# Fitting an antibody Fv to plant ATG12B

This site on ubiquitin-like protein ATG12B, from Streptophyta, posed a problem of mixed chemistry. Nonpolar side chains from a strand and a helix lay among lysines, glutamines and exposed backbone, so a binder had to cover greasy surface while satisfying the polar groups around it. Nothing here was measured: a computational model predicted the structures and judged each change in binding.

Target: MATESPNSVQKIVVHLRATGGAPILKQSKFKVSGSDKFANVIDFLRRQLHSDSLFVYVNSAFSPNPDESVIDLYNNFGFDGKLVVNYACSMAWG

Starting Fv: VH: EVQLVESGGGLVQPGGSLRLSCAASGFTINKYDMHWVRQAPGKGLEWVASIYAYYEYTSYADSVKGRFTISADTSKNTAYLQMNSLRAEDTAVYYCARDTGTALDYWGQGTLVTVSS VL: DIQMTQSPSSLSASVGDRVTITCRASQSIKNILAWYQQKPGKAPKLLIYSASSLQSGVPSRFSGSRSGTDFTLTISSLQPEDFATYYCQQHYRSPYTFGQGTKVEIK

Backbone model:
């Protein structure tokens, strides 16, 4: 993995997608350092949405571990420099 | 001690441009949302724009969208408001403020922008 | 966009009076509402955040409450230094709109 030097930081475009009737943020795309933990994106979303109940997932149902790096998520689920992140503020589970 | 100091206000003709600065001390702007709020003479407060510098995540009031650009230089711990295509209705005192996530807890003293022919 | 309707636009009161100011949001903002005090020639000062939480250094005669989309700022016993203009602001969604303000004047 040639991009893991401490002085080389790949930026990943995160593209937010509101689901489950969640509010649509006016800016849905932004650049995140690949070295960031996914928890940082989750914390940003919580702050923007003012929601204690926040569910964040890639694909249709996979909720990433918050400690996973954004670059690792991009490598597994991303395409064309972009990682699509779905969010919902209310999800009824059982 | 948290401080915010605005500068760059002045007299400008309609259609002109001006850049405001908000120099921060006592905290790192990279970790907070920063806002511009304006107040026309004798009028109430109007929110203008905000930025989360770390993601360059910005928001604008409709009245300024396309004309104003909020930005930050984290190496100078300073936020900026680039104001283009200025109109008479942009005449106001411009405040910068720090966002705690639920409110604006520290404000600068403001800088006056006057747009007049 | 969320509109904040603040009332009254002005009021006259005496030292020692109980003063209430209201704001109504055009849609739910949960409790994400702030109250500010502004004196002439000065920047606004945060009084209340999250509808009812008192900012550090603010006197306990100030309090805030919420009922649905209706929010109230109360000054339990008005002091001479409280004659000012008061603003609410929703901080729930951009654009983060303010109420029109309430000027509290000496009677």
């Amino acid at each position: 993995m040639a991009t893991e030097s401490p002085n080389s930081v790949q930026k990943i475009v995160v593209h937010l997608r509101a689901t489950g009737g969640a509010p649509i943020l006016k800016q849905s795309k932004f650049k995140v350092s690949g070295s960031d933990k996914f928890a940082n994106v989750i914390d940003f979303l919580r702050r923007q949405l003012h929601s204690d109940s926040l569910f964040v997932y890639v694909n249709s149902a996979f909720s990433p571990n918050p400690d996973e790096s954004v670059i690792d998520l991009y490598n597994n689920f991303g395409f064309d420099g972009k990682l699509v992140v779905n969010y919902a503020c209310s999800m009824a589970w059982g | 001690e948290v401080q915010l100091v605005e500068s760059g206000g002045g007299l400008v003709q309609p259609g002109g441009s001006l850049r405001l600065s908000c120099a921060a001390s006592g905290f790192t702007i990279n970790k907070y949302d920063m806002h511009w709020v304006r107040q026309a003479p004798g009028k109430g407060l109007e929110w203008v724009a905000s930025i989360y510098a770390y993601y360059e995540y910005t928001s604008y009031a409709d009245s300024v969208k396309g004309r104003f650009t909020i930005s930050a230089d984290t190496s100078k711990n300073t936020a900026y408001l680039q104001m283009n295509s200025l109109r008479a209705e942009d005449t106001a005192v411009y405040y910068c403020a720090r966002d705690t996530g639920t409110a604006l807890d520290y404000w600068g003293q403001g800088t006056l922008v006057t747009v007049s022919s | 966009d969320i509109q904040m309707t603040q009332s009254p636009s002005s009021l006259s009161a005496s030292v020692g009076d109980r003063v209430t100011i209201t704001c109504r949001a055009s849609q739910s903002i949960k409790n994400i509402l702030a109250w500010y005090q502004q004196k002439p020639g000065k920047a606004p000062k945060l009084l209340i955040y999250s509808a009812s939480s008192l900012q550090s250094g603010v006197p306990s005669r100030f309090s805030g409450s919420r009922s649905g989309t209706d929010f109230t700022l109360t000054i339990s016993s008005l002091q001479p230094e409280d004659f000012a203009t008061y603003y609410c602001q929703q901080h729930y969604r951009s654009p983060y709109t303010f109420g029109q303000g309430t000027k509290v004047e000496i009677k």

Binder residues carry H: or L: for the heavy or light chain, and target residues have no prefix. Numbering is sequential along each chain.

At the start, CDR-H2 laid H:Tyr52 against Phe44 and Arg47, H:Tyr54 against Asp36, H:Tyr55 against Phe30, Val32 and Phe44, and H:Tyr57 against Gln27, Phe30 and Phe44. The light chain gathered around the His50 loop. Each mutant was built on the baseline, the best design up to that point, and compared with it.

## Around the His50 loop

The predicted effect of H:G101S was neither stronger nor weaker binding. The CDR-H3 glycine had only grazed His50, whereas serine hydrogen-bonded to it through its backbone. Elsewhere, the salt bridge from L:Asp1 to Lys26 disappeared, so gains and losses may have cancelled. The baseline stayed.

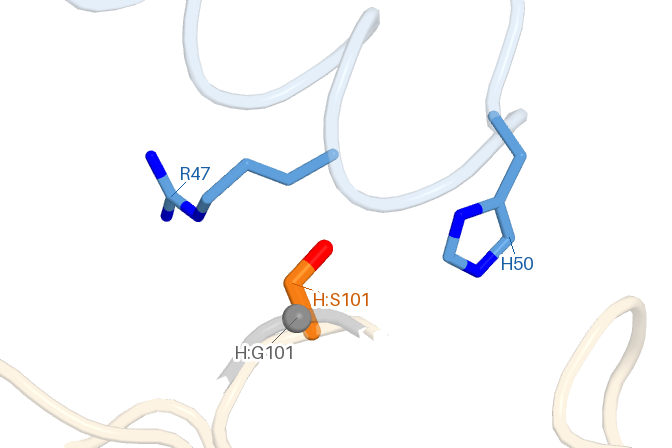
H:G101S near Arg47 and His50, with the old side chain gray, the new one orange and target residues blue, as in all close-ups. The close-ups each come from a single predicted structure, whose polar contacts are dashed; some don't hold up in repeat predictions, and the text doesn't count them.

Pairing H:G101S with L:I32V gave a mutant predicted to be indistinguishable from the baseline, and it was not kept. This time serine rested against Arg47. In CDR-L1, valine preserved isoleucine's contact with His50, suggesting that the extra carbon mattered little.

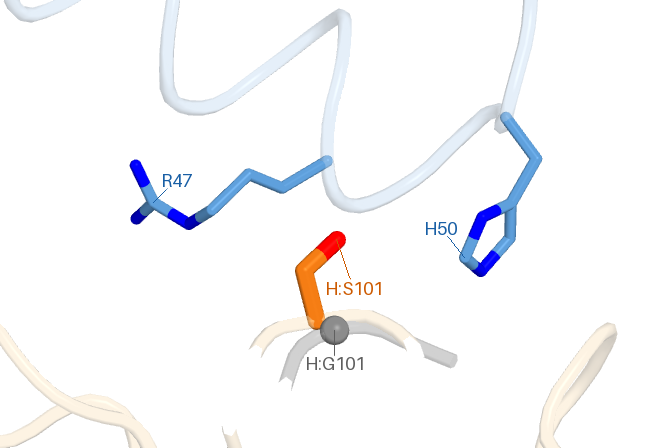
H:G101S beside Arg47 and His50.

When L:I32V and L:Y92P were applied, predicted binding weakened, and the pair was dropped. Valine again reached His50, but proline in CDR-L3 only skimmed the residue that tyrosine had lain against. L:Lys30 and L:Arg93 also lost hydrogen bonds to the target backbone. Since valine had been tolerated, proline was the likelier cause, lacking an aromatic face and constraining the loop.

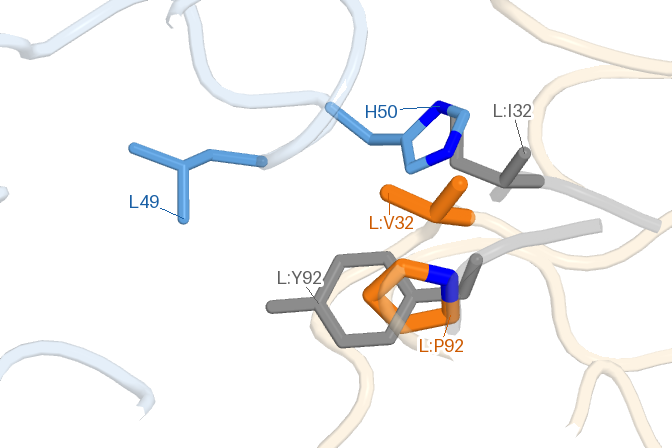
L:Y92P and L:I32V with Leu49 and His50.

Relative to the baseline, the combination of H:S59N, L:K30I and L:S94Q was predicted to bind better, and it became the new baseline. All three new side chains made only glancing contact: asparagine with Lys26 and Gln27, isoleucine with His50, and glutamine with Lys26 and Gln48. Hydrogen bonds from L:Lys30 and H:Thr58 were lost, while H:Tyr55 gained one to Asp36 and H:Lys65 no longer crowded Lys26. Less repulsion between positive charges may have helped, but no single substitution could be credited.

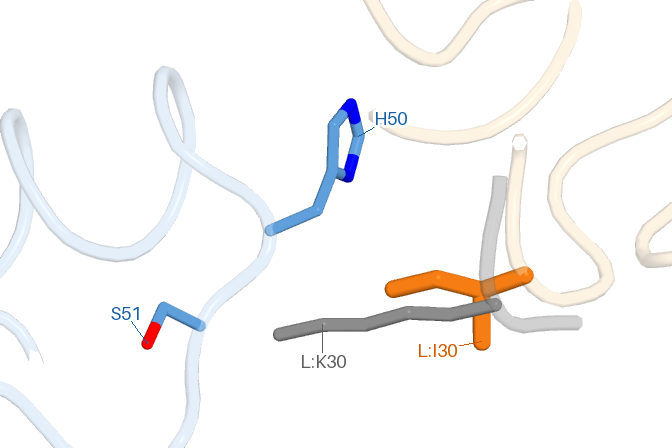
L:K30I near His50 and Ser51.

## The Phe30 and Phe44 patch and its rim

For H:Y52D, H:Y55N and H:G101Q together, the model expected binding to fall sharply. It found no reliable docking arrangement, so new contacts could not be read, and the mutant was discarded. Small polar groups had replaced two rings that covered Phe44, plausibly a greater disturbance than the change at the peripheral glycine.

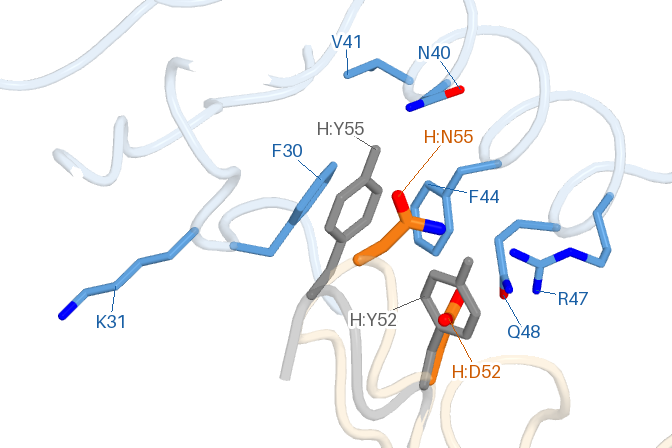
H:Y55N and H:Y52D overlaid on the baseline pose, near Phe30, Phe44 and Arg47.

The computed effect of H:Y52R, H:Y55T and H:Y57F was much weaker binding, again without a trustworthy complex, and the set was rejected. Arginine put positive charge where tyrosine had met Arg47, threonine offered less surface to Phe30 and Val32, and phenylalanine lacked the hydroxyl for bonding to the Gln27 backbone. Any of these could have contributed.

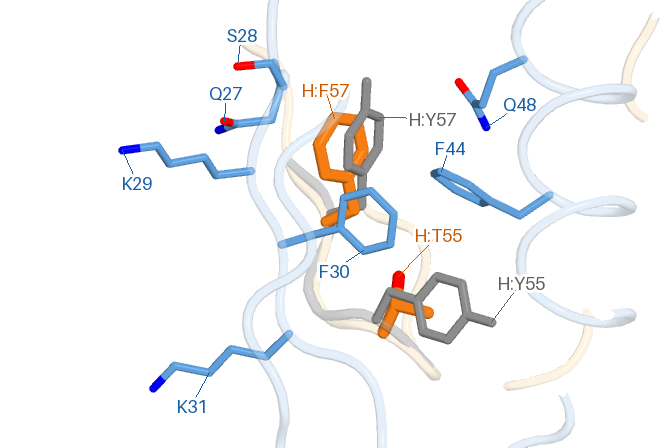
H:Y57F and H:Y55T overlaid on the baseline pose, near Gln27, Phe30 and Phe44.

With H:D33L and L:Q94E, predicted binding was about level with the baseline, which was retained. The CDR-H1 aspartate had formed a salt bridge with Arg47 and a hydrogen bond with Gln48, while leucine hardly reached either. Glutamate remained as peripheral as glutamine. The lost charge pair was perhaps dispensable, or offset by a new one between H:Glu56 and Lys31.

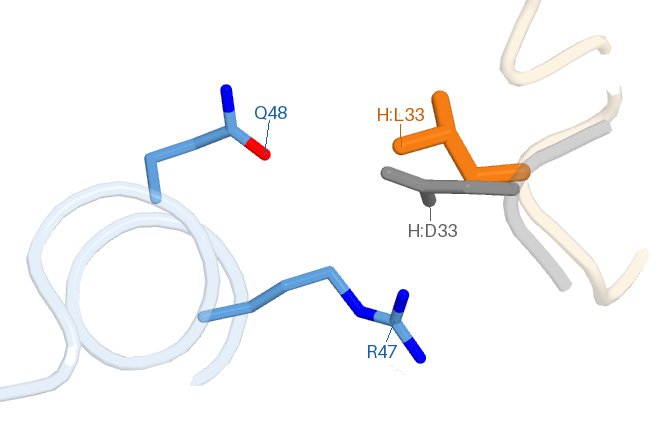
H:D33L beside Arg47 and Gln48.

Once H:Y57H and L:R93L were introduced, the modelled interaction weakened, and neither was kept. Histidine preserved the hydrogen bond to the Gln27 backbone and the contacts with Phe30 and Phe44, but lost Gln48. Leucine met Pro23 as arginine had. The smaller ring may have filled the site less well, although the light-chain change could have shared the blame.

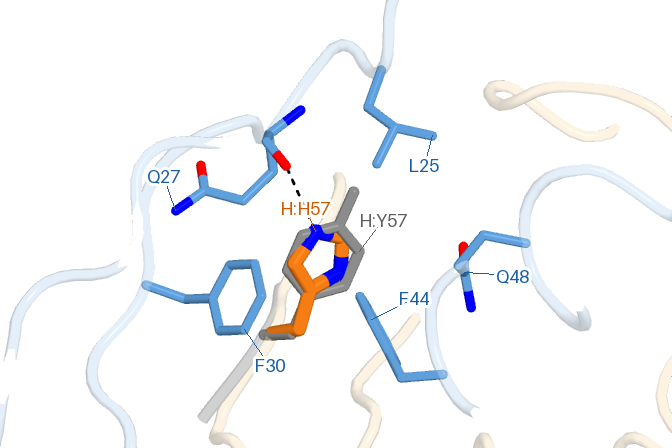
H:Y57H among Gln27, Phe30, Phe44 and Gln48.

Against the baseline, H:Y57V with L:Y92W was expected to bind worse and was set aside. Valine still touched Gln27, Phe30 and Phe44 but gave up both the hydrogen bond and Gln48. Tryptophan took over tyrosine's place against His50. New contacts from H:Tyr54 and H:Tyr55 to Asn40 apparently did not compensate.

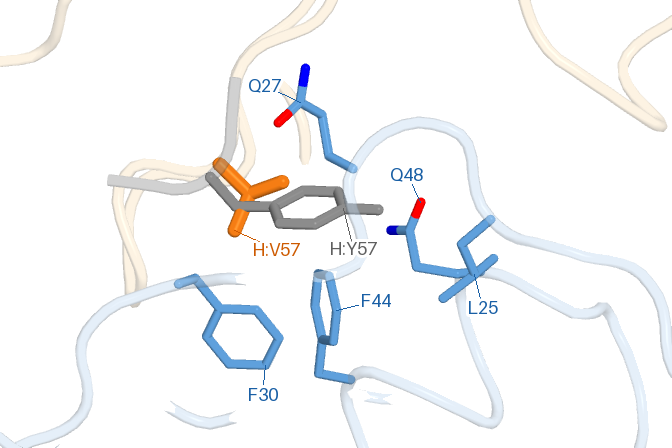
H:Y57V with Gln27, Phe30, Phe44 and Gln48.

For H:Y55M, H:Y57L and L:R93L, the model expected a steep fall in binding and could not place the Fv with confidence. The baseline stood. Methionine and leucine kept the CDR-H2 positions hydrophobic, hinting that greasiness alone could not replace flat rings with hydroxyls against Phe30 and Phe44. The effect of removing arginine from beside Pro23 could not be separated.

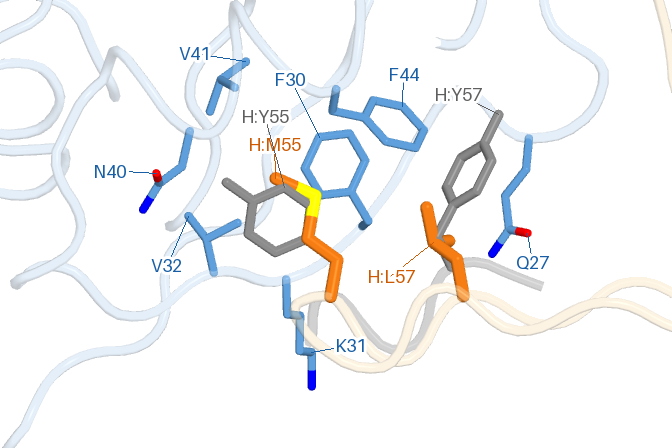
H:Y55M and H:Y57L near Phe30, Val32 and Phe44.

The predicted effect of H:D33Y, H:Y54R and H:N59E was weaker binding, so they were not adopted. The new tyrosine traded the Arg47 salt bridge for packing against Phe44, Arg47 and Gln48. Arginine paired with Asp36, replacing a ring contact and hydrogen bond, and glutamate only brushed Gln48. L:Asp1 lost its bridge to Lys26. These reasonable-looking contacts did not clearly explain the decline.

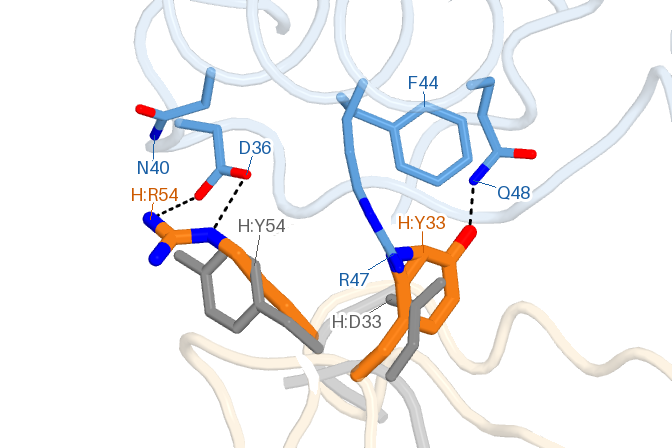
H:D33Y and H:Y54R with Asp36, Phe44, Arg47 and Gln48.

## CDR-H2 along the Gln27 to Lys31 edge

H:T58F was computed to be tighter than the baseline and replaced it. Threonine had been in marginal contact with Gln27, whereas phenylalanine hydrogen-bonded to it through its backbone. H:Tyr55 exchanged its Asp36 bond for a backbone pairing with Lys31, and H:Glu56 formed a salt bridge to that lysine. With no target packing seen for the new ring, the benefit may have come from how the loop was seated.

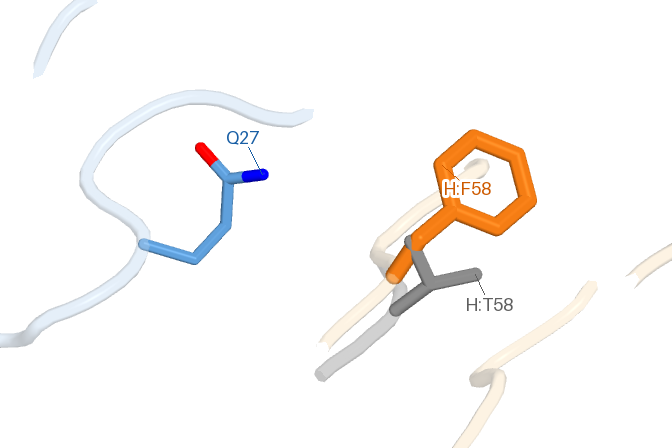
H:T58F next to Gln27.

When H:Y57M was applied alone, predicted binding weakened greatly, and tyrosine was retained. Methionine still lay against Gln27, Phe30 and Phe44, but lost Lys29, Gln48 and the hydrogen bond to the Gln27 backbone. L:Arg93 also left Leu49. This single substitution gave the clearest evidence for H:Tyr57, whose rigid ring and polar tip seemed to serve both the nonpolar patch and its border.

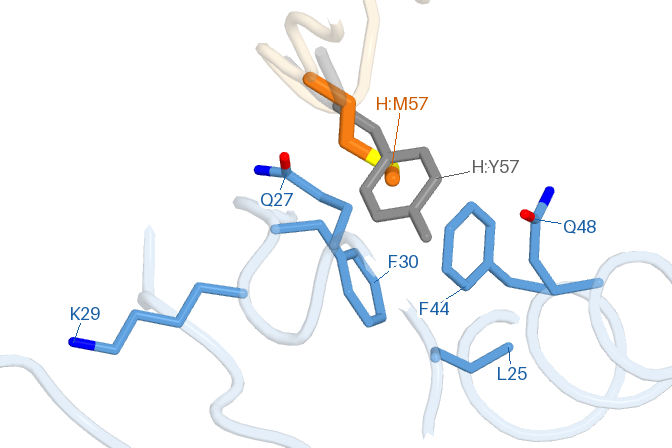
H:Y57M among Gln27, Lys29, Phe30, Phe44 and Gln48.

## From Asp36 across to Arg47 and His50

Compared with the baseline, H:G101Q was predicted to bind about the same and was not carried forward. Glutamine settled against Arg47, which glycine had scarcely reached. As with serine, an added contact here brought no evident benefit.

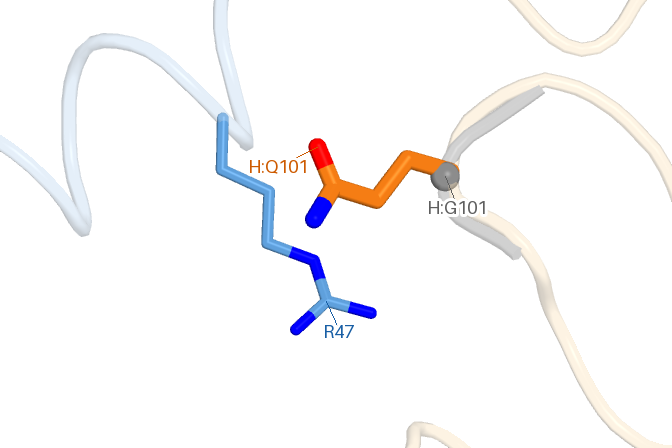
H:G101Q beside Arg47.

For H:Y54D, L:I32V and L:Q94D, the model expected binding to drop heavily, with no dependable pose, and the baseline remained. Valine had been tolerated by His50, and glutamate at L:94 had been tolerated in another mutant. Suspicion therefore fell on H:Asp54, which replaced the ring and hydrogen bond at Asp36 with a like charge.

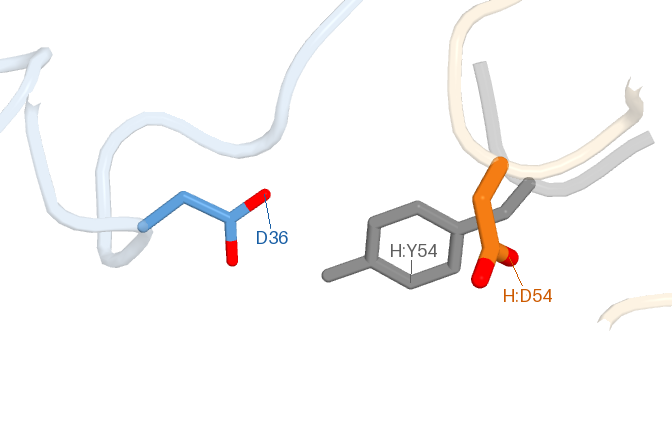
H:Y54D near Asp36.

The expected effect of H:D33Q with L:H91V was stronger binding, and this mutant became the baseline. Glutamine gave up the Arg47 salt bridge and only grazed Gln48. Valine kept histidine's hydrogen bond to His50, which used the binder's backbone and so needed no particular side chain. The contacts did not account for the gain, nor could it be assigned to either substitution.

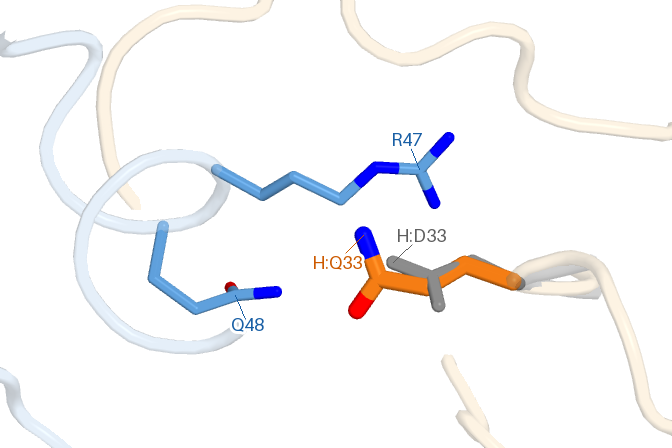
H:D33Q near Arg47 and Gln48.

H:Y55H with H:Y57L was predicted to be far looser than the baseline and was rejected. Histidine kept Phe30 and Phe44 and added a hydrogen bond to the Lys31 backbone, but lost Val32. Leucine lost Gln48 and the bond to the Gln27 backbone. H:Phe58 also released Gln27, and H:Asp62 released Lys26. New hydrogen bonds from H:Tyr52 and H:Tyr54 evidently could not make up the difference.

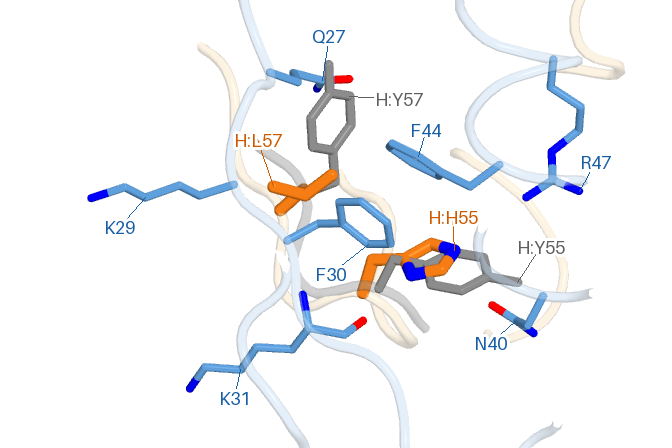
H:Y55H and H:Y57L with Gln27, Phe30, Lys31 and Phe44.

## The whole interface

The best design carried H:D33Q, H:T58F, H:S59N, L:K30I, L:H91V and L:S94Q. It was predicted to bind far better than the starting Fv, with a confidently modelled interface.

Final Fv: VH: EVQLVESGGGLVQPGGSLRLSCAASGFTINKYQMHWVRQAPGKGLEWVASIYAYYEYFNYADSVKGRFTISADTSKNTAYLQMNSLRAEDTAVYYCARDTGTALDYWGQGTLVTVSS VL: DIQMTQSPSSLSASVGDRVTITCRASQSIINILAWYQQKPGKAPKLLIYSASSLQSGVPSRFSGSRSGTDFTLTISSLQPEDFATYYCQQVYRQPYTFGQGTKVEIK

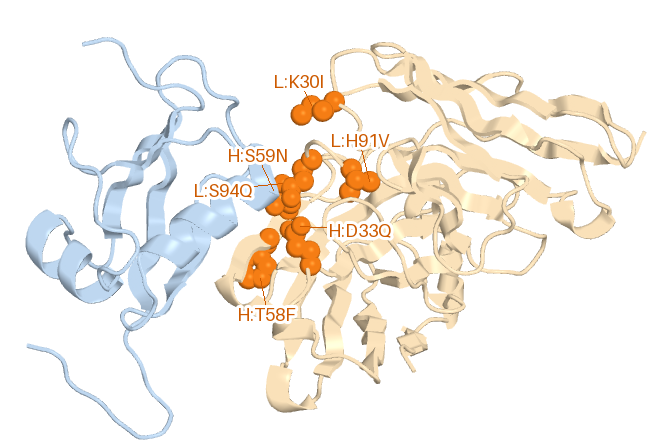
The final complex, with the target pale blue, the binder pale orange and side chains that differ from the start as orange spheres.

The predictions favored a core of CDR-H2 tyrosines: H:Tyr52 at Phe44 and Arg47, H:Tyr54 at Asp36, H:Tyr55 over Phe30, Val32 and Phe44, and H:Tyr57 spanning Gln27, Phe30, Phe44 and Gln48. Every mutant that altered any of them fared worse, although only H:Tyr57 was tested alone. Phenylalanine was favored at H:58, alongside backbone bonding to Gln27 and Lys31.

In the preferred model, acidic side chains met the target's lysines, with H:Glu56 at Lys11 and Lys31, and H:Asp62 and L:Asp1 at Lys26. His50 was held by an aliphatic residue at L:32, an aromatic one at L:92 and the backbone of L:91. H:101 tolerated small or polar residues, and H:33 did not need a charge. The predictions argued against smaller or aliphatic replacements for the core tyrosines and, less directly, against an acid facing Asp36 or proline at L:92.